# Nanobody design against a DUF3303 domain-containing protein from Actinomycetota

Target sequence: MADSVLLFGWGVPIPGRETKALQVFGEAVEYFARLERDGRIEGMEPMLLEEHGGDLGGFFLIRGDHDGLAGLRGDDEFQRMVARAGLVVSNVGVVAGMTGERLQRLMAMWQEQVAELAEPAAMTAHA

Starting nanobody, numbered sequentially: EVQLVESGGGVVQPGGSLRLSCVASRINIGLSIIAWYRQTPGNQRDWLATIDILGSTTYADSVKGRFTVSRDNAKNTVYLQMNSLRPEDTALYYCRDLLTNYWGQGTLVTVSS

The two are predicted to dock like this:
Amino acid sequence: MADSVLLFGWGVPIPGRETKALQVFGEAVEYFARLERDGRIEGMEPMLLEEHGGDLGGFFLIRGDHDGLAGLRGDDEFQRMVARAGLVVSNVGVVAGMTGERLQRLMAMWQEQVAELAEPAAMTAHA
Amino acid sequence: EVQLVESGGGVVQPGGSLRLSCVASRINIGLSIIAWYRQTPGNQRDWLATIDILGSTTYADSVKGRFTVSRDNAKNTVYLQMNSLRPEDTALYYCRDLLTNYWGQGTLVTVSS
């Protein structure tokens, strides 16, 4: 089961490059479909956001295991796709996230740190 | 809800041809990316061909030159023309909308003498 994601986000097509943006979007969707077929990712869901005045207009939510997605980010083909996207849409960014059991562990760690920060300083220094 | 319905499967002799149809409802296939897959018992679904929003097509090496994907936006339909069919093309054939991840139910193609 996937415990990690990549959020591959973008803003809007760069004015004058709308057709190229559609071309690159299709290339990306086919690329991730191939990665899914090859077992490198569990899946990818594309999403377009309604107009809201902010910088995020759409994203691919890419699901997989932690090590697989970390390796994907270093892959030459993936990096080429990010570069192509940046030439046709604004505000391209890729960020990793945690889900499932990894999210549960993150929440437990946060709760521990919240409790530690709420303690008097003398007590946290020696706990 | 989104539906994709394949049709046109059947029994043909080796060397024969079939045209499969994938009719969509509740989505506009002219604004989507549609792919064809096939599956034999006990195996994963194999990708065959894709047609993107701009009408650009790509094919797996195993079917390149024999299969052709096309689209009729007025009928909200994607086609897979399969020529020079071989016994190893026997499979359940599916279409998939890569933007919504919906699959059709499949249509059976049997190539036998």
């Amino acid at each position: 089961m996937a415990d990690s994601v990549l959020l591959f986000g973008w803003g809007v097509p760069i004015p004058g490059r709308e057709t190229k943006a559609l071309q690159v979007f299709g290339e990306a969707v086919e690329y991730f479909a191939r990665l899914e077929r090859d077992g490198r990712i569990e899946g990818m869901e594309p999403m377009l956001l309604e107009e809201h005045g902010g910088d995020l207009g759409g994203f691919f939510l890419i699901r997989g295991d932690h090590d697989g997605l970390a390796g994907l980010r270093g892959d030459d083909e993936f990096q080429r796709m990010v570069a192509r996207a940046g030439l046709v849409v604004s505000n391209v960014g890729v960020v990793a996230g945690m889900t499932g059991e990894r999210l549960q562990r993150l929440m437990a760690m946060w709760q521990e740190q919240v409790a530690e920060l709420a303690e008097p300083a003398a007590m946290t220094a020696h706990a | 809800e989104v539906q994709l319905v394949e049709s046109g499967g059947g029994v043909v002799q080796p060397g024969g041809s079939l045209r499969l149809s994938c009719v969509a409802s509740r989505i506009n296939i002219g604004l989507s990316i549609i792919a064809w897959y096939r599956q034999t018992p006990g195996n994963q679904r194999d990708w065959l061909a894709t047609i993107d929003i701009l009408g650009s097509t790509t094919y797996a090496d195993s079917v390149k030159g024999r299969f052709t994907v096309s689209r009729d936006n007025a009928k909200n339909t994607v086609y897979l023309q399969m020529n020079s069919l071989r016994p190893e093309d026997t499979a359940l054939y599916y279409c998939r909308d890569l933007l919504t991840n919906y699959w059709g139910q499949g249509t059976l193609v049997t190539v036998s003498s």

All structures and binding effects here are model predictions, and experiments might show something different.

## Round 1: Thr50→Asn, Leu98→Trp

In this binder, Thr50→Asn with Leu98→Trp was predicted to boost binding greatly. In CDR3, Trp98 kept leucine's contacts with the target's helical Val29 and Ala33 and also reached Glu30. In CDR2, Asn50 only grazed Glu30, against which threonine had packed. The larger ring may have helped, but neither mutation was tested alone. This variant became the current lead.

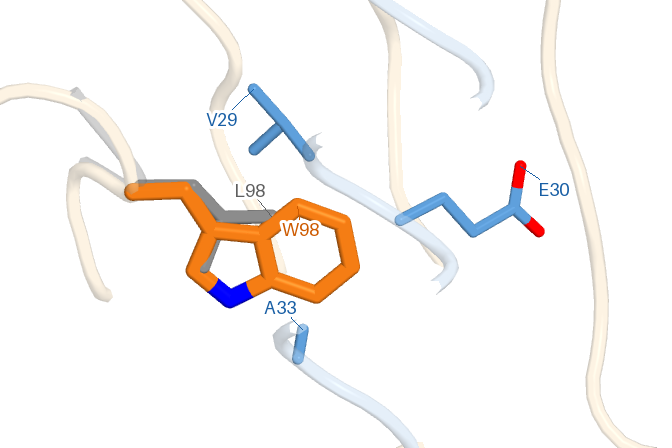
Leu98→Trp beside target Val29, Glu30 and Ala33, with the old side chain gray, the new one orange and target residues blue. In every panel, a dashed line is a polar contact in that particular model; the text goes by what most predictions agree on, which may be fewer bonds.

## Round 2: Asn50→Arg, Leu99→Trp

Modelling Asn50→Arg with Leu99→Trp suggested much poorer binding, and the variant could not be placed reliably. Leu99 in CDR3 had rested against the target's Phe25, Val29 and Pro46, a hydrophobic patch where tryptophan may have been too bulky. Arginine's effect near target Glu30 could not be separated out.

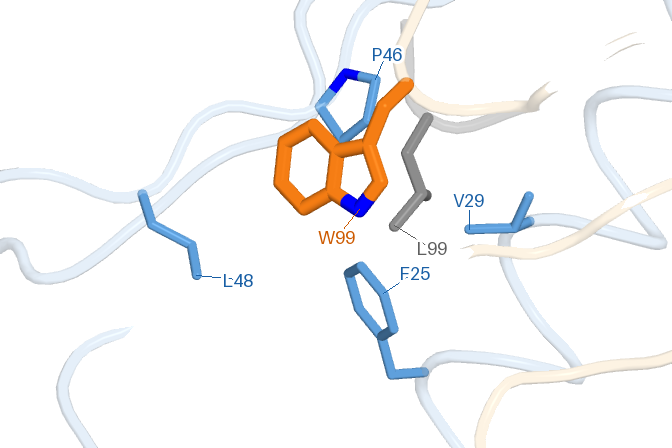
Leu99→Trp, overlaid on the earlier pose, with target Phe25, Val29, Pro46 and Leu48.

## Round 3: Leu54→Phe, Leu99→Tyr, Asn101→Val

Predicted binding after Leu54→Phe, Leu99→Tyr and Asn101→Val was far worse than that of the current lead, with no dependable pose. Rings replaced two packing leucines, including CDR2's Leu54 against target Leu22 and Gln23. Valine's side chain could not reproduce the hydrogen bond from CDR3's Asn101 to the backbone of Met44, on a target strand.

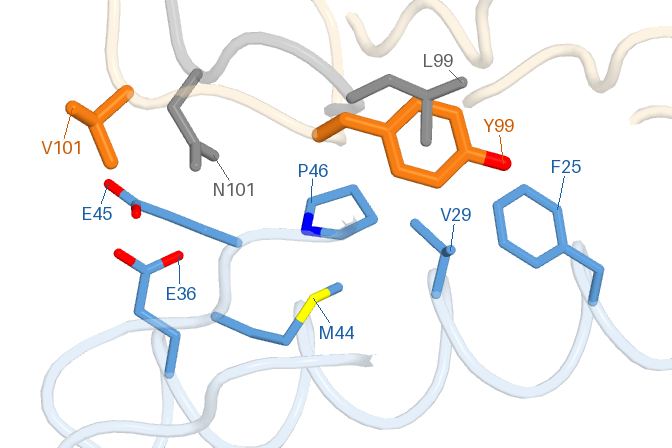
Leu99→Tyr and Asn101→Val, overlaid on the earlier pose, near target Phe25, Val29, Met44 and Pro46.

## Round 4: Ile53→Met, Asn101→Gln

Introduced into the current lead, Ile53→Met and Asn101→Gln produced a large predicted loss in binding. Met53 in CDR2 retained isoleucine's contact with target Phe25 and added Leu22, while Gln101 still hydrogen-bonded to the target's Met44 backbone. These contacts did not explain the loss.

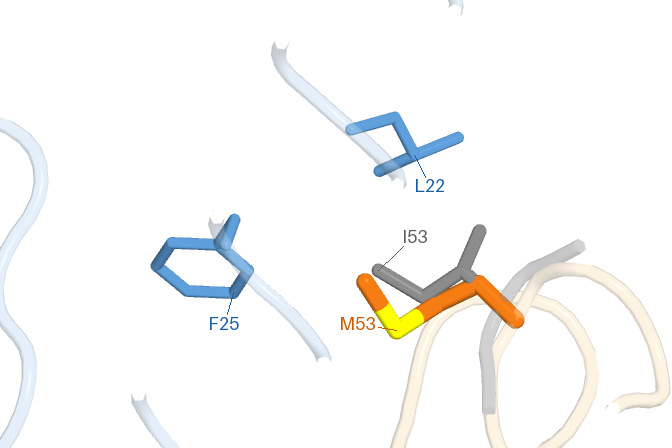
Ile53→Met with target Leu22 and Phe25.

## Round 5: Asn50→Leu, Ile53→Val, Leu54→Ile

Together, Asn50→Leu, Ile53→Val and Leu54→Ile sharply reduced predicted binding and left the pose uncertain. Leucine put a nonpolar group near the target's charged Glu30. The other mutations shortened or rebranched side chains that had packed against target Phe25, Leu22 and Gln23, possibly spoiling their fit.

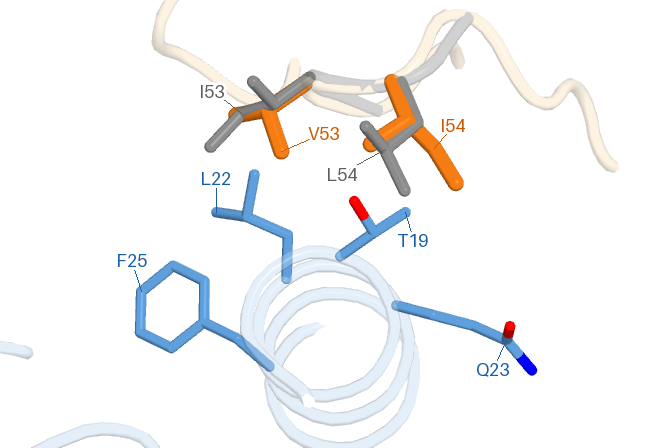
Leu54→Ile and Ile53→Val, overlaid on the earlier pose, with target Thr19, Leu22, Gln23 and Phe25.

## Round 6: Ile53→Arg, Leu54→Phe, Arg96→His

Ile53→Arg, Leu54→Phe and Arg96→His were predicted to give much weaker binding, and no credible pose was found. Arg96 in CDR3 had formed a salt bridge with target Glu36, which the shorter, mostly neutral histidine was unlikely to keep. CDR2 also gained charge and bulk where it had met the target's hydrophobic Phe25 and Leu22.

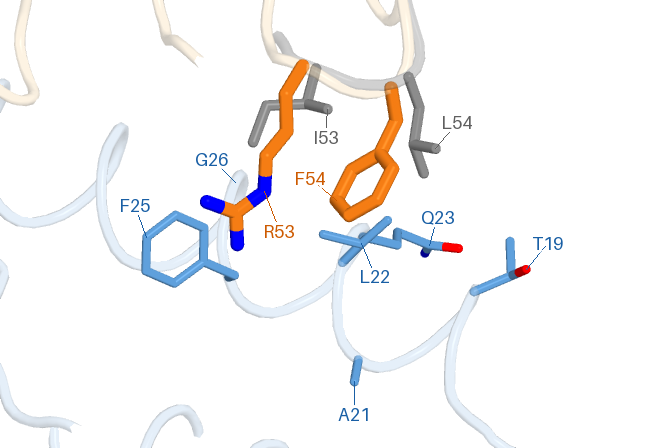
Leu54→Phe and Ile53→Arg, overlaid on the earlier pose, near target Leu22, Gln23, Phe25 and Gly26.

## Round 7: Asn50→Gln, Trp98→Leu, Asn101→Leu

With Asn50→Gln, Trp98→Leu and Asn101→Leu, computed binding fell far below that of the current lead, and no reliable placement emerged. Leu101 lacked the amide needed to bond with the target's Met44 backbone. That was a plausible cause, although both side chains near target Glu30 had changed too.

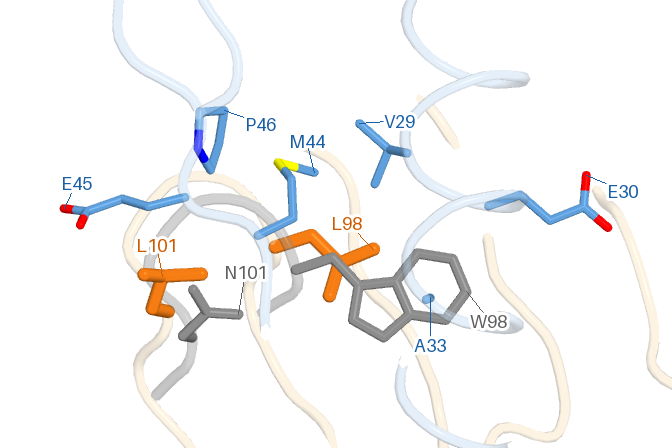
Trp98→Leu and Asn101→Leu near target Val29, Glu30, Ala33 and Met44.

## Round 8: Asn50→Arg, Asn101→Trp

Adding Asn50→Arg and Asn101→Trp to the current lead produced a steep predicted loss and an unresolved pose. Tryptophan replaced the small amide bonded to the target's Met44 backbone with a bulky ring. Arg50 might have paired with target Glu30, but as in round 2, nothing suggested a benefit.

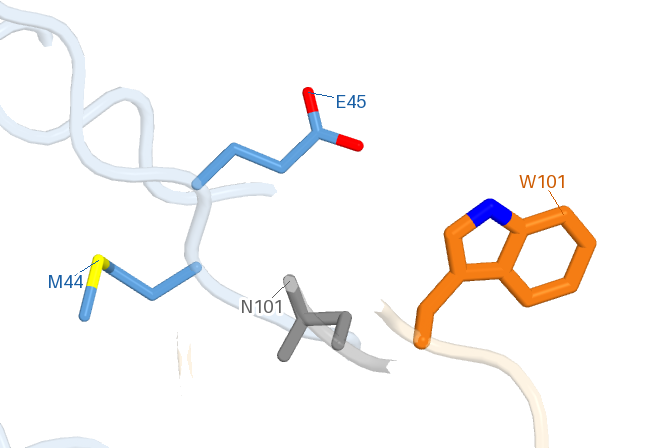
Asn101→Trp, overlaid on the earlier pose, with target Met44 and Glu45.

## Round 9: Ile53→Gln, Trp98→Leu, Asn101→Gln

In this binder, Ile53→Gln, Trp98→Leu and Asn101→Gln were predicted to reduce binding greatly. Gln53 touched target Leu22 instead of Phe25, Leu98 did not reach Glu30, and Gln101 kept the bond to Met44. Elsewhere, the binder's Thr58 lost its hydrogen bond to target Glu30, while its Asp52 came close to that same carboxylate. Repulsion between the two acids may have contributed.

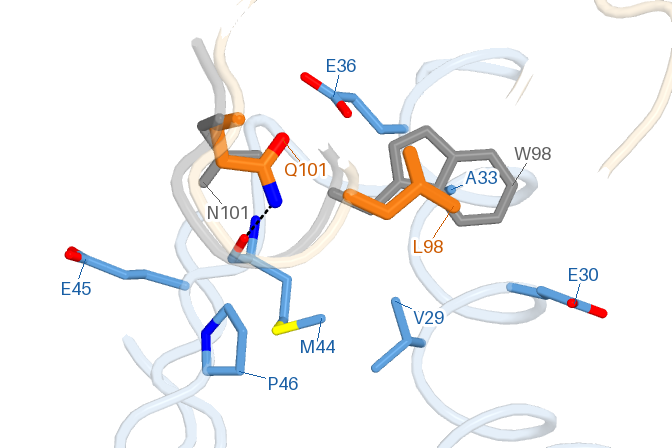
Trp98→Leu and Asn101→Gln near target Val29, Glu30, Ala33 and Met44.

## Round 10: Thr58→Tyr, Leu99→Ile

Modelling Thr58→Tyr with Leu99→Ile pointed to much poorer binding and gave no trustworthy pose. Thr58 in CDR2 had packed against and hydrogen-bonded to target Glu30, and tyrosine's hydroxyl would sit much farther out. Isoleucine kept leucine's size but branched differently, perhaps fitting less well against target Phe25, Val29 and Pro46.

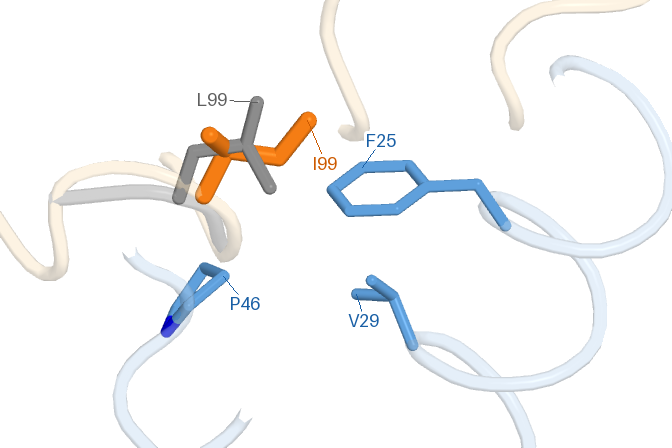
Leu99→Ile with target Phe25, Val29 and Pro46.

## Round 11: Gly30→Arg, Ile53→Tyr, Thr57→Ile

Predicted binding after Gly30→Arg, Ile53→Tyr and Thr57→Ile was better than that of the current lead. Isoleucine had packed only against target Phe25, whereas Tyr53 also packed against Leu22 and hydrogen-bonded to the backbone of Leu22 and Gly26. Glycine lacks a side chain, which probably left the helix backbone accessible.

Binder positions 30 (CDR1) and 57 (CDR2) made no lasting target contact before or after, so tyrosine was the likeliest contributor, though it was not isolated. All three mutations were carried forward.

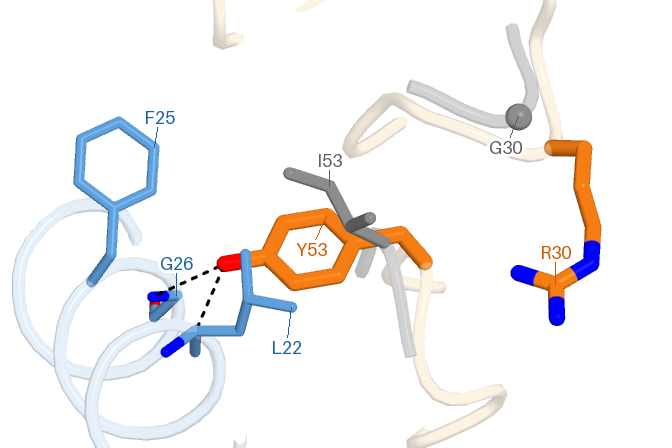
Ile53→Tyr and Gly30→Arg, with target Leu22, Phe25 and Gly26.

## Round 12: Asp52→Asn, Leu54→Met, Trp98→Leu

Introduced into the current lead, Asp52→Asn, Leu54→Met and Trp98→Leu produced a predicted gain in binding. Asp52 in CDR2 had made no stable contact, but neutral Asn52 hydrogen-bonded to target Glu30. Met54 still packed against target Gln23, and Leu98 kept Val29 and Ala33 while giving up Glu30.

The binder's Asn50 now also bonded to Glu30, and its CDR1 Ile33 gained contacts with target Gly26 and Glu30. Binder Thr58 lost its Glu30 bond, and Tyr53 left target Phe25. Replacing an acid with a hydrogen-bond donor near Glu30 plausibly helped, and Trp98 was evidently dispensable in this setting. This variant became the current lead.

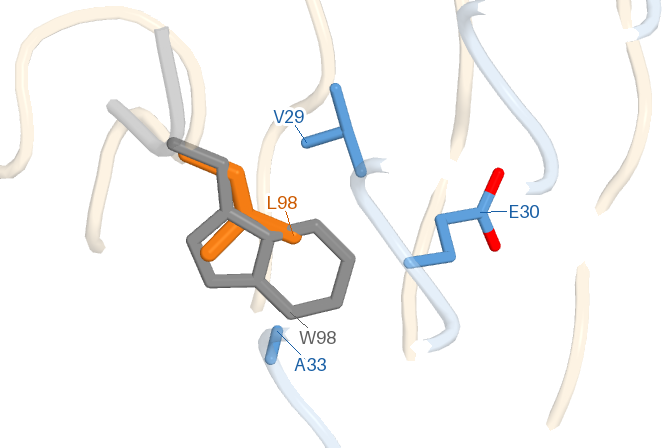
Trp98→Leu with target Val29, Glu30 and Ala33.

## Round 13: Tyr53→Leu, Arg96→Asn, Asn101→Met

Combined, Tyr53→Leu, Arg96→Asn and Asn101→Met cut predicted binding severely. Leu53 still touched target Leu22 but lost tyrosine's backbone hydrogen bonds. Asn96 gave up the salt bridge to target Glu36, and Met101 merely brushed Met44 and Glu45. Losing these polar anchors together probably explained the drop.

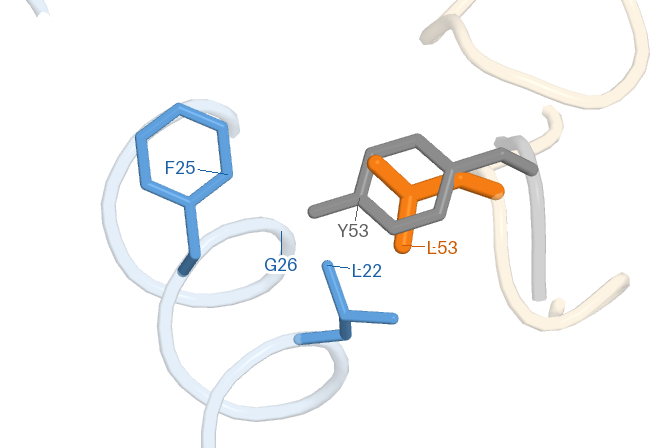
Tyr53→Leu with target Leu22, Phe25 and Gly26.

## Round 14: Ile33→Gly, Leu98→Ile

Modelling Ile33→Gly with Leu98→Ile suggested far poorer binding, with no settled pose. Glycine removed the side chain that had covered target Gly26, Val29 and Glu30, probably leaving a gap and a more flexible CDR1. Isoleucine may also have fitted target Val29 and Ala33 less well than leucine.

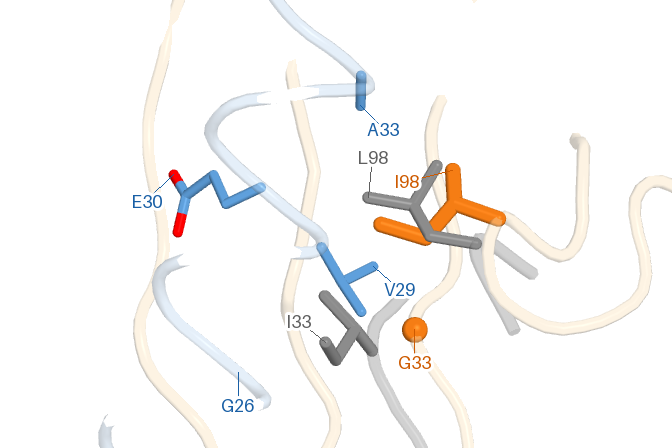
Leu98→Ile and Ile33→Gly with target Gly26, Val29, Glu30 and Ala33.

## Round 15: Asn52→Lys, Tyr53→Thr, Arg96→Met

After Asn52→Lys, Tyr53→Thr and Arg96→Met, expected binding was much worse than that of the current lead. Lys52 replaced the hydrogen bond to target Glu30 with a salt bridge. However, Thr53 lost the backbone bonds and scarcely reached target Leu22, and Met96 lost the pairing with Glu36. The new salt bridge apparently could not offset these losses.

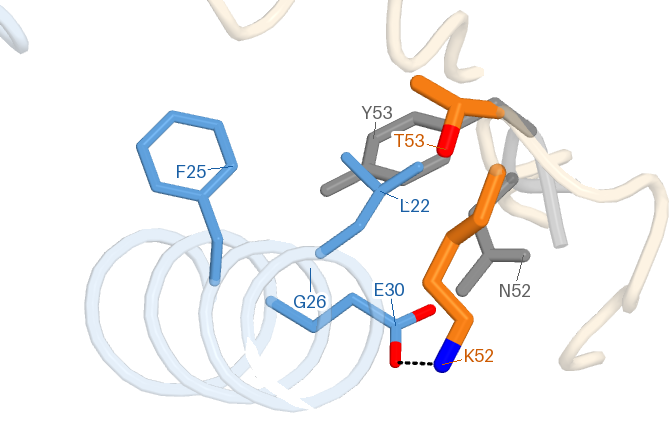
Tyr53→Thr and Asn52→Lys with target Leu22, Phe25, Gly26 and Glu30.

## Round 16: Asn52→Asp, Tyr53→Met, Asn101→Gln

Placed in the current lead, Asn52→Asp, Tyr53→Met and Asn101→Gln produced a large computed loss in binding. Asp52 set a like charge beside target Glu30 in place of a hydrogen bond. Met53 packed against target Leu22 and Phe25 without tyrosine's backbone bonds. Gln101 again kept the Met44 bond, so the clearest contact losses lay in CDR2.

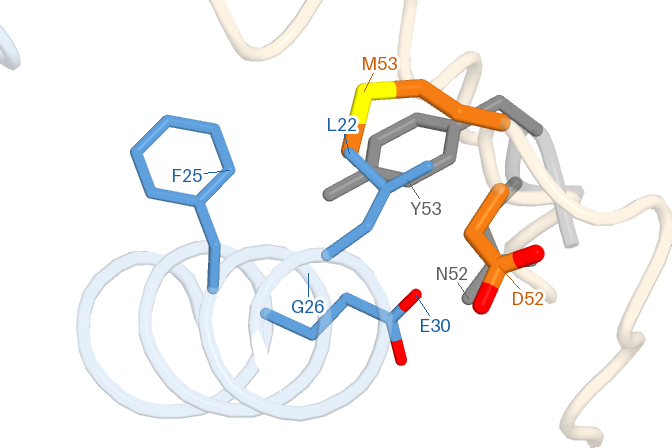
Tyr53→Met and Asn52→Asp with target Leu22, Phe25, Gly26 and Glu30.

## Round 17: Ile33→His, Thr58→Leu, Arg96→Leu

In this binder, Ile33→His, Thr58→Leu and Arg96→Leu were predicted to weaken binding substantially. His33 touched the same target residues as isoleucine, and Leu58 packed against Glu30, which threonine had only skimmed. Leu96 lost the salt bridge to target Glu36, and binder Asn52 lost its bond to Glu30. Added packing seemed a poor substitute for polar partners at those glutamates.

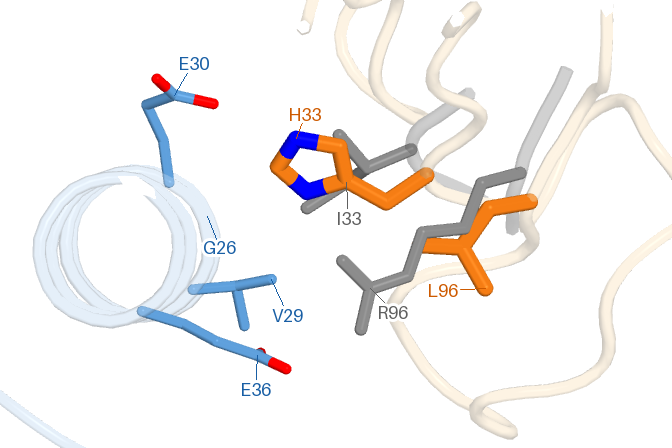
Ile33→His and Arg96→Leu with target Gly26, Val29, Glu30 and Glu36.

## Round 18: Asn52→Tyr, Tyr53→Phe, Leu99→Glu

Modelling Asn52→Tyr, Tyr53→Phe and Leu99→Glu suggested much poorer binding and yielded no convincing pose. Tyr52 replaced the small amide bonded to target Glu30, and Phe53 lacked the hydroxyl for bonding to the helix backbone. Glu99 brought a charge to the target's hydrophobic Phe25 and Val29. Any of these could have been responsible.

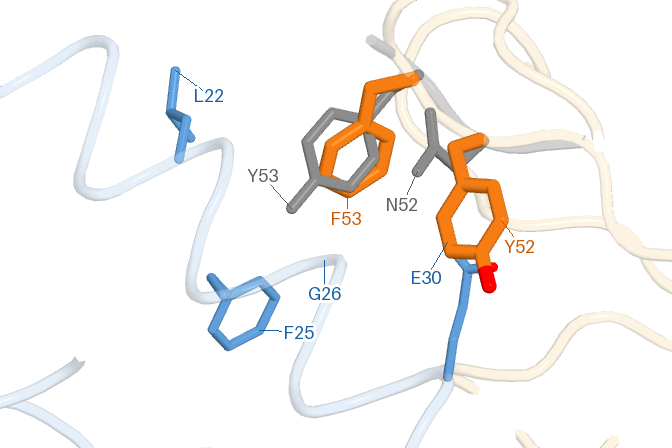
Tyr53→Phe and Asn52→Tyr, overlaid on the earlier pose, with target Leu22, Phe25, Gly26 and Glu30.

## Final design and target preferences

The round 12 variant was the best overall, with a confidently modelled interface and far better predicted binding than the start. It carried Gly30→Arg, Thr50→Asn, Asp52→Asn, Ile53→Tyr, Leu54→Met and Thr57→Ile, with position 98 back at leucine.

Final sequence: EVQLVESGGGVVQPGGSLRLSCVASRINIRLSIIAWYRQTPGNQRDWLANINYMGSITYADSVKGRFTVSRDNAKNTVYLQMNSLRPEDTALYYCRDLLTNYWGQGTLVTVSS

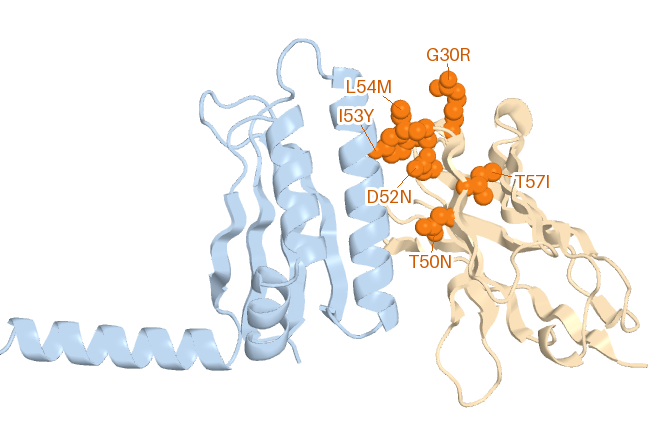
The final complex, with the target pale blue, the binder pale orange and side chains that differ from the start as orange spheres.

Every round combined mutations, so preferences at single positions are inferences. The predictions favored hydrophobic cover along the target's helix: binder Ile33 over Gly26 and Val29, leucine or tryptophan at 98 against Val29 and Ala33, and Leu99 against Phe25 and Val29. Binder Met54 on target Gln23 and framework Trp47 on target Arg37 completed the packing.

They also favored well-matched polar partners: binder Tyr53 for the backbone of target Leu22 and Gly26, the small amides Asn50 and Asn52 for Glu30, Arg96 for Glu36, and Asn101 for the Met44 backbone.

The changes to avoid, by these predictions, were an acid near target Glu30, removal of the binder's Ile33 side chain or Tyr53 hydroxyl, and replacement of its Arg96, Leu99 or Asn101. Every variant altering one of those last three fared far worse, even with substitutions as mild as Leu99→Ile or Asn101→Gln.